# Designing a nanobody against ribosomal protein uL24

The target is large ribosomal subunit protein uL24: MSEKPRKQRKKRENASHHRKRKIMSSNLSEELRDEYGTRSLPVREGDEVEIMRGQFKGYVNKVAEVDRRNEKIYVEKVTVEKADESKEPYGIHPSNLKITDLDLSDPWRKEKVENIAEEEGS

The starting binder is a nanobody, numbered sequentially along its chain: EVQLVESGGGLVQPGRSLTLSCAASGSIISRYEVGWYRQAPGKQRELVAAIIGENPQYADSVKGRFTISRDNAKNSIYLQMNSLRPEDTALYYCARLNGSSDDPDYWGQGTQVTVSS

Computed backbone of the complex, before any changes:
Amino acid sequence: MSEKPRKQRKKRENASHHRKRKIMSSNLSEELRDEYGTRSLPVREGDEVEIMRGQFKGYVNKVAEVDRRNEKIYVEKVTVEKADESKEPYGIHPSNLKITDLDLSDPWRKEKVENIAEEEGS
Amino acid sequence: EVQLVESGGGLVQPGRSLTLSCAASGSIISRYEVGWYRQAPGKQRELVAAIIGENPQYADSVKGRFTISRDNAKNSIYLQMNSLRPEDTALYYCARLNGSSDDPDYWGQGTQVTVSS
């Protein structure tokens, strides 16, 4: 038994009522809602997302990092310039993202998402 | 098919202004990094300005003089060029960048800007 399934299960078990607001879910595109029968899913690295609000509104790229502690998602190339002209990643709250393509390279995520689709497509 | 069509180039005197336009079709450009490049005779094509959403970036040589903007309803981007100098003389290209690459994947045919007295 690998450590990965254990660590993933431990994180989910620590999502108490007080901590459930830190489950980093974003709405799905209408195409994905039709395909999978759900309105939203937890965001993963590698998902393609559209930024729905703010200075980057409309931009589409892949998720580079999910920071659950600070409730921020970092999208590829989405940075702001600091005073010394270096670039700093710009964190986006999940409510301001829309998932346009899912990264299903993780077999457990793929199975979970496909089970949702079967239950909704009855 | 993606098409980018530039307009607004011309011959102007130093110190004057021009506005370049780029109309896109076949692609929703708000989803991409888009920008302006230029190529002077005998030189390599260089980035002038790029924009993601409403967040612009500029080459040092044009900061404070040029402004990139976009109009998503018209699927278009613009370059306002103020205080033009002879060294701004070049063929200006509109370009769309792939999210995974630093290089554009689509180019317009270019519009000539010539700054001379």
């Amino acid at each position: 038994m690998s450590e990965k399934p254990r660590k993933q299960r431990k994180k989910r078990e620590n999502a108490s009522h007080h901590r459930k607001r830190k489950i980093m879910s974003s709405n799905l595109s209408e195409e994905l809602r039709d395909e999978y029968g759900t309105r939203s899913l937890p965001v993963r690295e590698g998902d393609e997302v559209e930024i729905m609000r703010g200075q980057f509104k409309g931009y589409v790229n892949k998720v580079a990092e999910v920071d659950r502690r600070n409730e921020k998602i970092y999208v590829e190339k989405v940075t702001v310039e600091k005073a010394d002209e270096s670039k700093e990643p710009y964190g986006i709250h999940p409510s301001n993202l829309k998932i346009t393509d899912l990264d299903l390279s993780d077999p457990w995520r793929k199975e979970k998402v496909e089970n949702i689709a079967e239950e909704e497509g009855s | 098919e993606v098409q980018l069509v530039e307009s607004g180039g011309g011959l102007v005197q130093p110190g004057r202004s021009l506005t370049l336009s780029c109309a896109a079709s076949g692609s929703i450009i708000s989803r991409y990094e888009v920008g302006w490049y230029r190529q002077a005779p005998g030189k390599q094509r260089e980035l002038v300005a790029a924009i993601i959403g409403e967040n612009p970036q500029y080459a040092d040589s044009v900061k404070g003089r040029f402004t990139i903007s976009r109009d998503n309803a018209k699927n278009s981007i613009y370059l306002q060029m103020n205080s033009l100098r002879p060294e701004d003389t070049a063929l200006y290209y509109c370009a769309r960048l792939n999210g995974s690459s630093d290089d554009p994947d689509y180019w317009g045919q270019g519009t000539q800007v010539t700054v001379s007295s």

All structures and binding effects here are computed estimates that experiments would have to confirm.

## Backbone contacts across the CDR loops

Binder R31, in CDR1, rests against target V60, and their backbones share a hydrogen bond. What is the predicted effect of R31->L on binding?

Result: Negative, and strongly so. The design has no reliable modelled placement on the target. Leucine has the same backbone groups, so the loss probably stems from its purely hydrocarbon side chain.

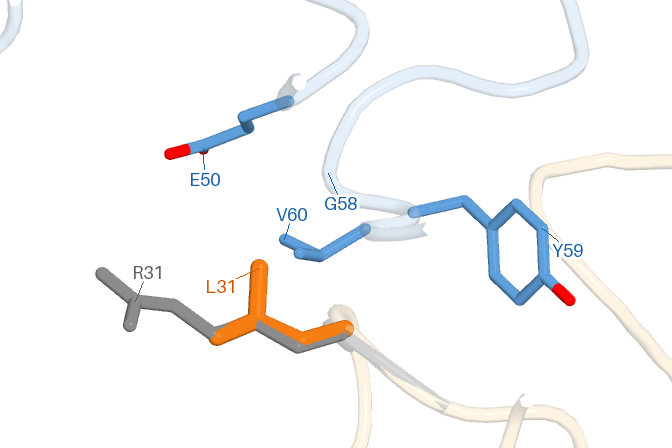
R31->L is laid onto the earlier pose, with the old side chain gray, the new one orange, and target E50, G58, Y59 and V60 blue. Throughout, dashed lines are the polar contacts of just the one model drawn; only those that persist from model to model count as bonds in the text.

Binder E54, in CDR2, forms a backbone-to-backbone hydrogen bond with target Q55. What net effect on binding is expected from E54->G?

Result: A large net loss. No convincing complex emerges. Glycine may make the loop too flexible to hold that bond in place.

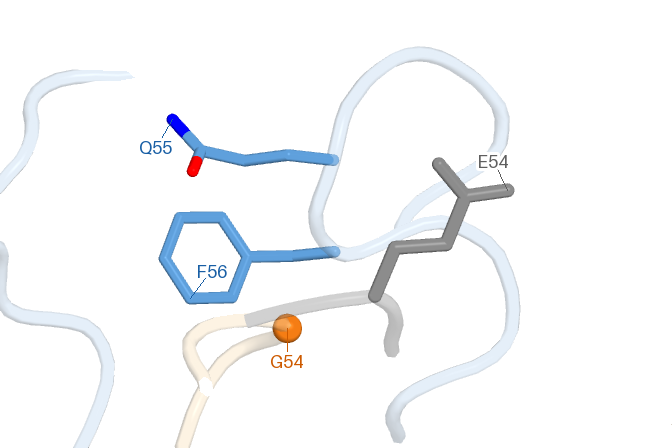
E54->G is overlaid on the earlier pose beside target Q55 and F56.

Binder S101, in CDR3, hydrogen-bonds through its backbone to target K77. Is the nanobody predicted to bind better with S101->Y?

Result: No, far worse. Its position on the target becomes uncertain, perhaps because this part of the loop cannot accommodate a bulky ring.

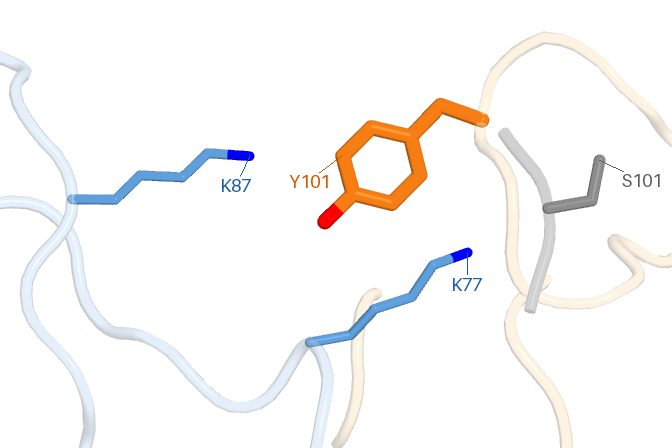
S101->Y is superimposed on the earlier pose near target K77 and K87.

The running best is still the starting design, with binder R31 against target V60. What is the computed effect of R31->V on binding?

Result: Strongly negative. The binding arrangement is no longer well defined. Valine fares like leucine, suggesting that an aliphatic side chain is a poor match here despite its hydrophobic neighbor.

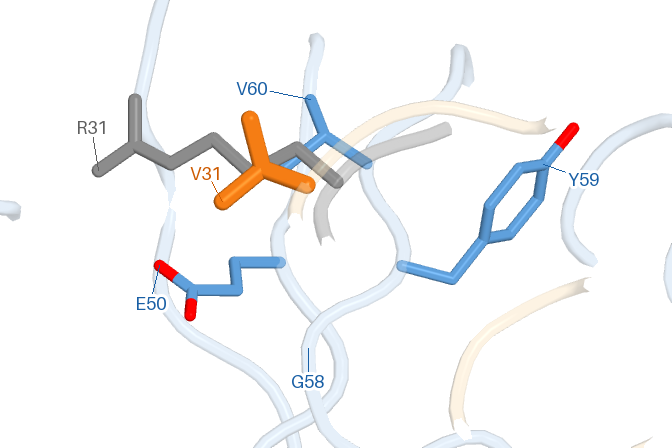
R31->V is shown with target E50, G58, Y59 and V60.

Binder D102, in CDR3, only brushes target K77. What is the predicted net effect on binding of D102->E?

Result: A large net loss. The model cannot place the binder with confidence. Both residues are negatively charged, so the shorter reach or the shape of aspartate probably matters.

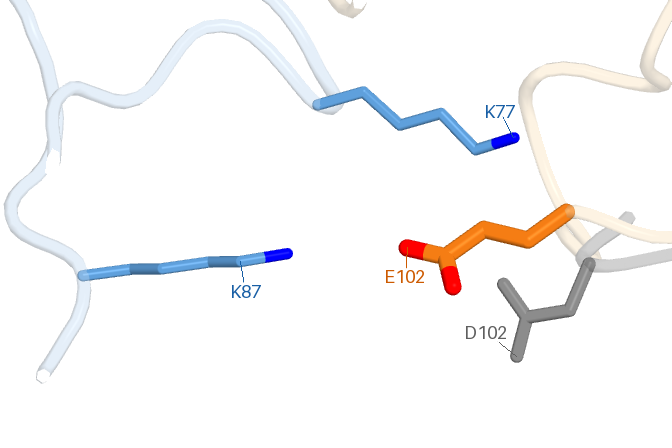
D102->E is laid onto the earlier pose beside target K77 and K87.

## Around the target's Y59 to N61 strand and K77 loop

Binder Y32, in CDR1, makes glancing contact with target Y59. Is binding expected to improve with Y32->L?

Result: No, it is far worse. No dependable pose remains. So slight a contact does not explain the loss, though the tyrosine may support the binder's own loops.

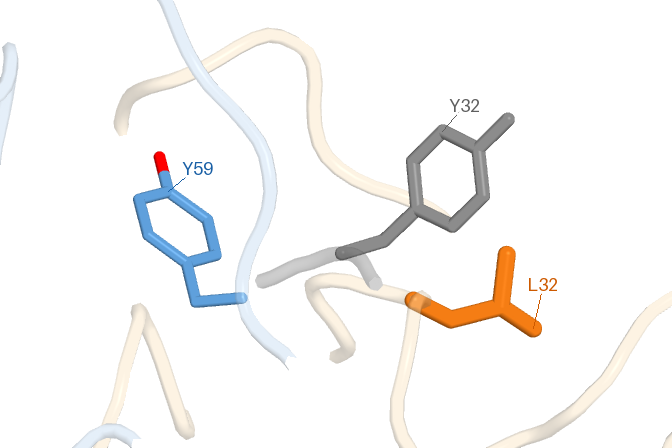
Y32->L is overlaid on the earlier pose next to target Y59.

Binder G99, in CDR3, uses its backbone to hydrogen-bond with target N61. How does G99->R affect predicted binding?

Result: Positive. R99 keeps that bond, forms a salt bridge with target E48, hydrogen-bonds to the backbone of target V60, and lies against V60 and N61. Its long, positively charged side chain probably helps by reaching partners that glycine cannot. This design becomes the running best.

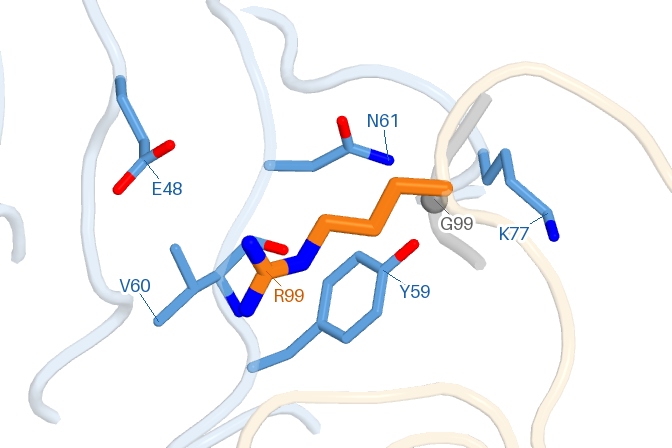
G99->R is shown among target E48, Y59, V60, N61 and K77.

In this running best, binder D102 still only grazes target K77. What net effect on binding is computed for D102->W?

Result: A large net loss. The complex cannot be modelled reliably. Together with the glutamate outcome, this suggests a preference for a short acidic side chain near the lysine.

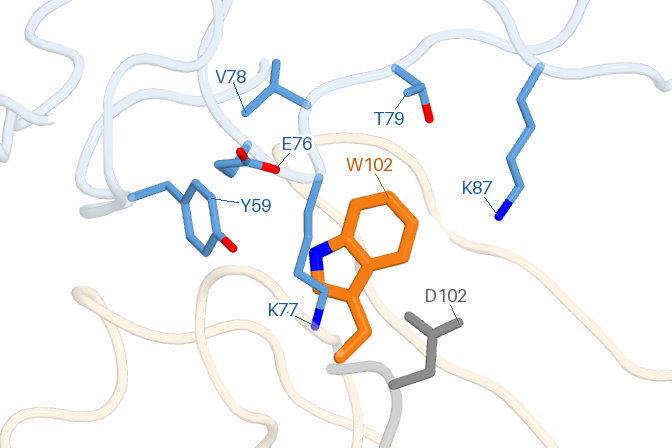
D102->W is superimposed on the earlier pose near target Y59, E76, K77, V78, T79 and K87.

Binder R31 retains its backbone bond and close contact with target V60. Is the nanobody predicted to bind better with R31->I?

Result: No, far worse. Even with R99 present, it has no settled placement. Isoleucine joins leucine and valine, strengthening the inference that aliphatic side chains do not suit this position.

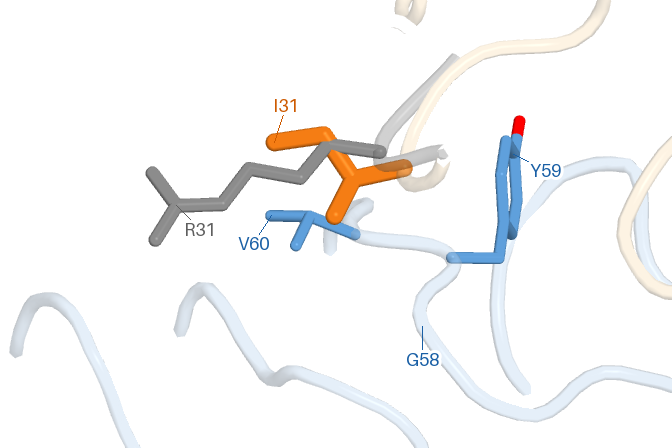
R31->I is laid onto the earlier pose beside target G58, Y59 and V60.

Binder R99 engages target E48, V60 and N61. What is the expected effect of R99->W on binding?

Result: Strongly negative. W99 keeps the backbone bond to target N61 and leans on N61 and K62, but the E48 salt bridge and both V60 contacts disappear. Aromatic packing apparently cannot replace what arginine supplies.

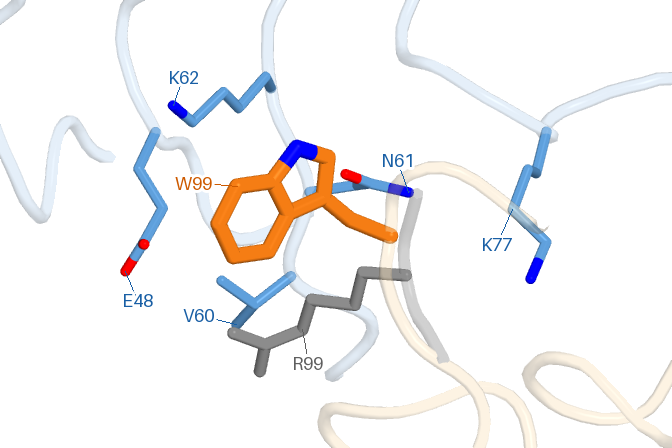
R99->W is shown with target E48, V60, N61, K62 and K77.

Binder S101 still bonds through its backbone to target K77. With R99 now in the same loop, what is the predicted net effect of S101->Y on binding?

Result: A large net loss. Again no credible pose emerges, so tyrosine seems to fit poorly whether position 99 holds glycine or arginine.

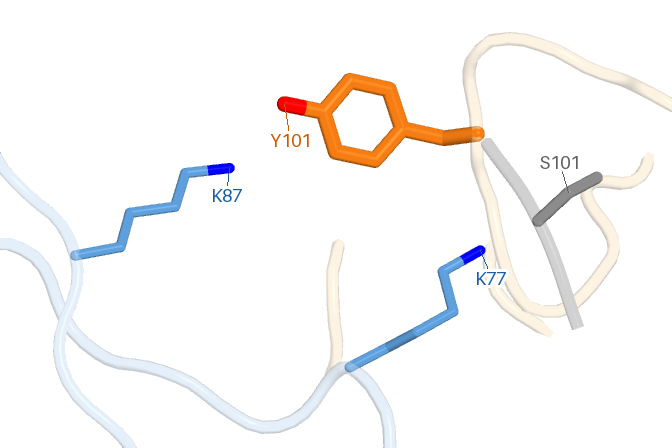
S101->Y is overlaid on the earlier pose with target K77 and K87.

Binder R31 pairs its backbone with that of target V60 and sits against the valine. Is binding computed to be better with R31->S?

Result: Yes, better. S31 preserves both contacts. Elsewhere, binder N55 gains a backbone-to-backbone bond with target Q55, while binder R99 stops pressing against target N61. A small polar residue may allow the same backbone pairing while letting neighboring loops settle. S31 joins R99 in the running best.

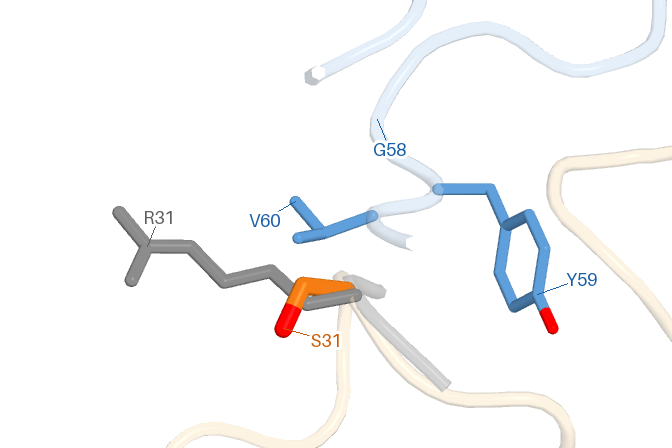
R31->S is shown beside target G58, Y59 and V60.

Binder S31 now supplies the backbone bond and packing at target V60. What is the predicted effect of S31->D on binding?

Result: Negative. D31 makes the same contacts, so they do not explain the decline. One possibility is the cost of drawing a charged carboxylate partly out of water without giving it a partner.

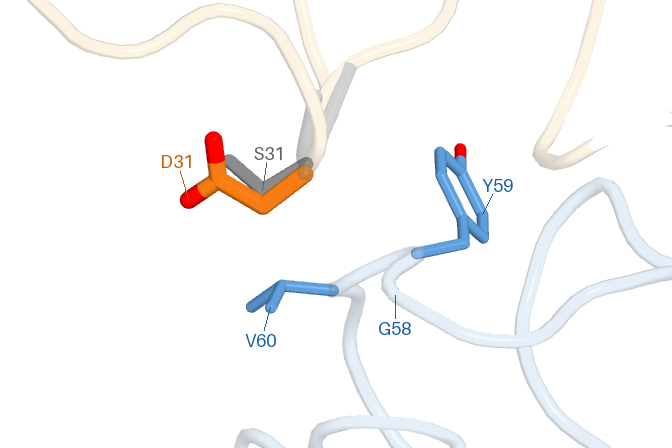
S31->D is shown next to target G58, Y59 and V60.

## The target's Q55 loop and surrounding surface

Binder S101 continues to offer its backbone to target K77. What net effect on binding is expected when the running best takes on S101->W?

Result: A large net loss. The binder's placement becomes unreliable. Tryptophan behaves like tyrosine, consistent with large rings crowding or reshaping this stretch of CDR3.

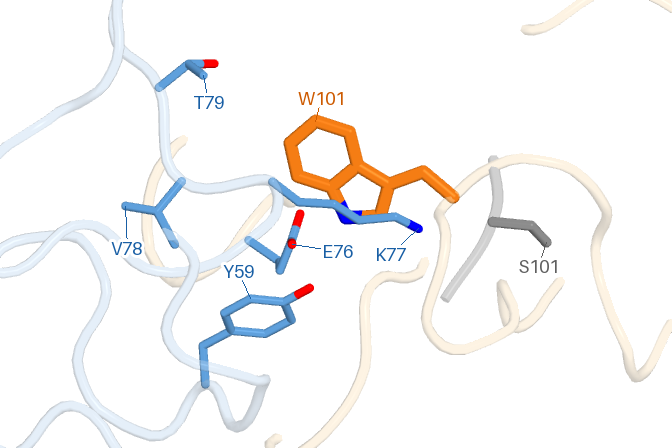
S101->W is laid onto the earlier pose near target Y59, E76, K77, V78 and T79.

Binder I52, in CDR2, nestles against target F56 and Y59. Is the nanobody predicted to bind better with I52->F?

Result: No, far worse. No well-defined complex is found. Phenylalanine is also hydrophobic, so the likely difficulty is fitting its larger, flat ring into the space isoleucine occupies.

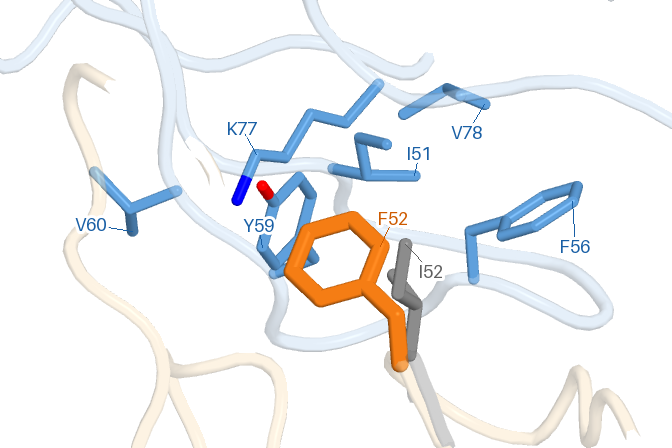
I52->F is superimposed on the earlier pose among target I51, F56, Y59, V60, K77 and V78.

Binder Q57, in CDR2, has only marginal contact with target K87. What is the computed effect of Q57->Y on binding?

Result: Negative. Y57 makes no lasting contact with the target, and binder N55 loses a hydrogen bond to target Q55. The ring may disturb CDR2 while adding nothing of its own.

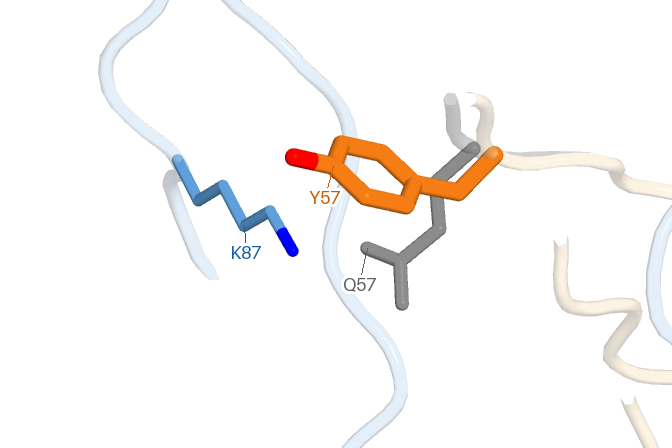
Q57->Y is shown with target K87.

In the running best, binder R99 lies against target V60, hydrogen-bonds to that residue's backbone, and bonds through its own backbone to target N61. What is the predicted net effect of R99->Y on binding?

Result: A large net loss. Y99 hydrogen-bonds to target E48, keeps the N61 bond and rests on N61 and K62, but gives up V60. Binder N55 also loses its backbone bond with target Q55. Both aromatic replacements abandon V60, suggesting that this contact is an important part of arginine's advantage.

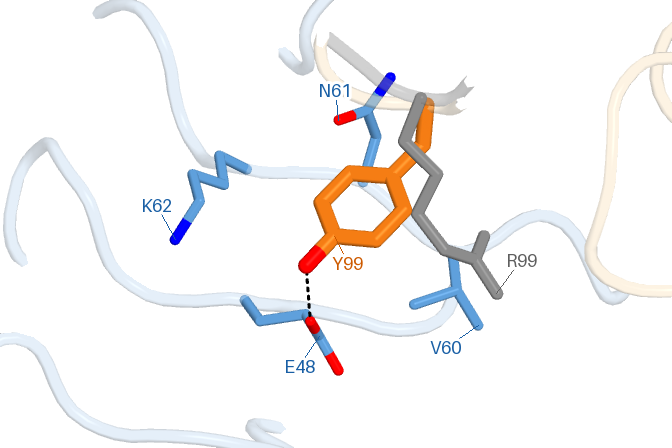
R99->Y is shown among target E48, V60, N61 and K62.

Binder N55, in CDR2, sits against target Q55 and F56 and hydrogen-bonds to Q55 through both backbone and side chain. Is binding expected to improve with N55->V?

Result: Yes, it is better. V55 loses the hydrogen bonds but stays against target Q55 and F56. A compact nonpolar side chain may suit the phenylalanine ring better, and exposed hydrogen bonds often contribute little because water competes for them. V55 is carried into the running best.

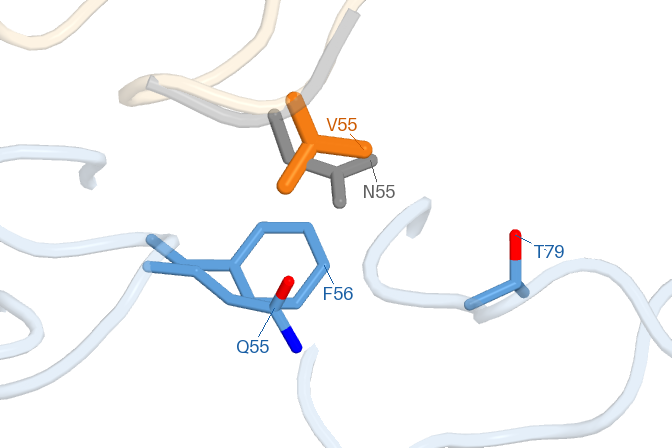
N55->V is shown beside target Q55, F56 and T79.

Binder S31 still touches target V60 and pairs with its backbone. What is the predicted effect of S31->Y on binding?

Result: Negative. Y31 keeps both contacts, binder S30 gains a backbone bond with target Y59, and binder R99 recovers its salt bridge with target E48 and its packing against N61. These additions do not explain the decline, though tyrosine's bulk may carry a cost that serine avoids.

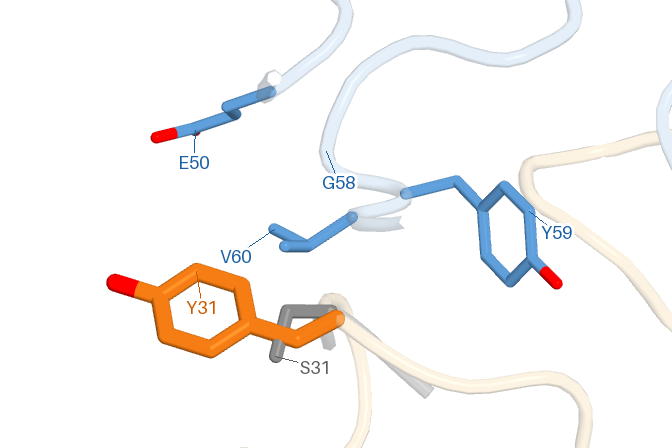
S31->Y is shown with target E50, G58, Y59 and V60.

## The complex as a whole

The best design combines G99->R, R31->S and N55->V, and is predicted to bind far better than the starting nanobody, with a confidently modelled interface.

Its sequence is: EVQLVESGGGLVQPGRSLTLSCAASGSIISSYEVGWYRQAPGKQRELVAAIIGEVPQYADSVKGRFTISRDNAKNSIYLQMNSLRPEDTALYYCARLNRSSDDPDYWGQGTQVTVSS

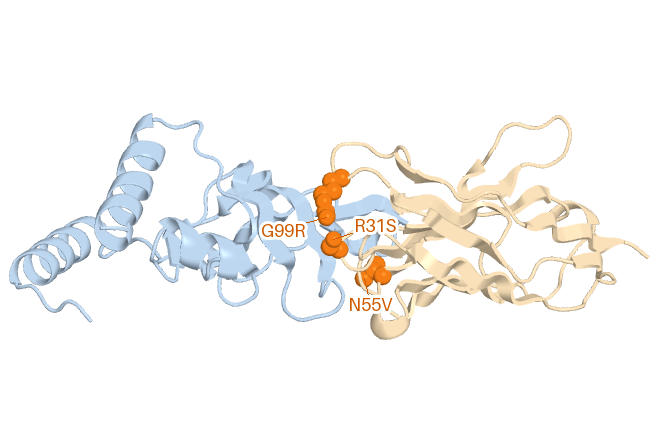
The whole complex shows the target in pale blue and the binder in pale orange, with the changed side chains S31, V55 and R99 as orange spheres.

## What uL24 wants from a binder

The predictions favor a binder that hydrogen-bonds along the target strand at V60 and N61. At binder position 31, small, polar serine does best among the residues tried. At position 99, arginine reaches the target V60 backbone, while its salt bridge with target E48 comes and goes and is absent from the best design.

In CDR2, they favor compact hydrophobic side chains: binder I52 against target F56, Y59 and K77, and binder V55 against target Q55 and F56. Binder E54 holds target Q55 through its backbone, and binder Q57 hydrogen-bonds to target K87 in the best design. In that same model, target K77 is a polar hub, forming salt bridges with binder E33 and D102 and hydrogen bonds with the backbones of binder N98 and S101. The roles of E33 and N98 rest on modelled contacts alone, since neither is changed.

The predictions argue against leucine, valine or isoleucine at binder position 31 and, less strongly, aspartate or tyrosine there. They also disfavor glycine at 54 and the aromatic replacements tried at 52, 57, 99, 101 and 102. Binder Y32 and D102 are best retained: even where contact with the target looks slight, a modest change can bring a large loss in predicted binding.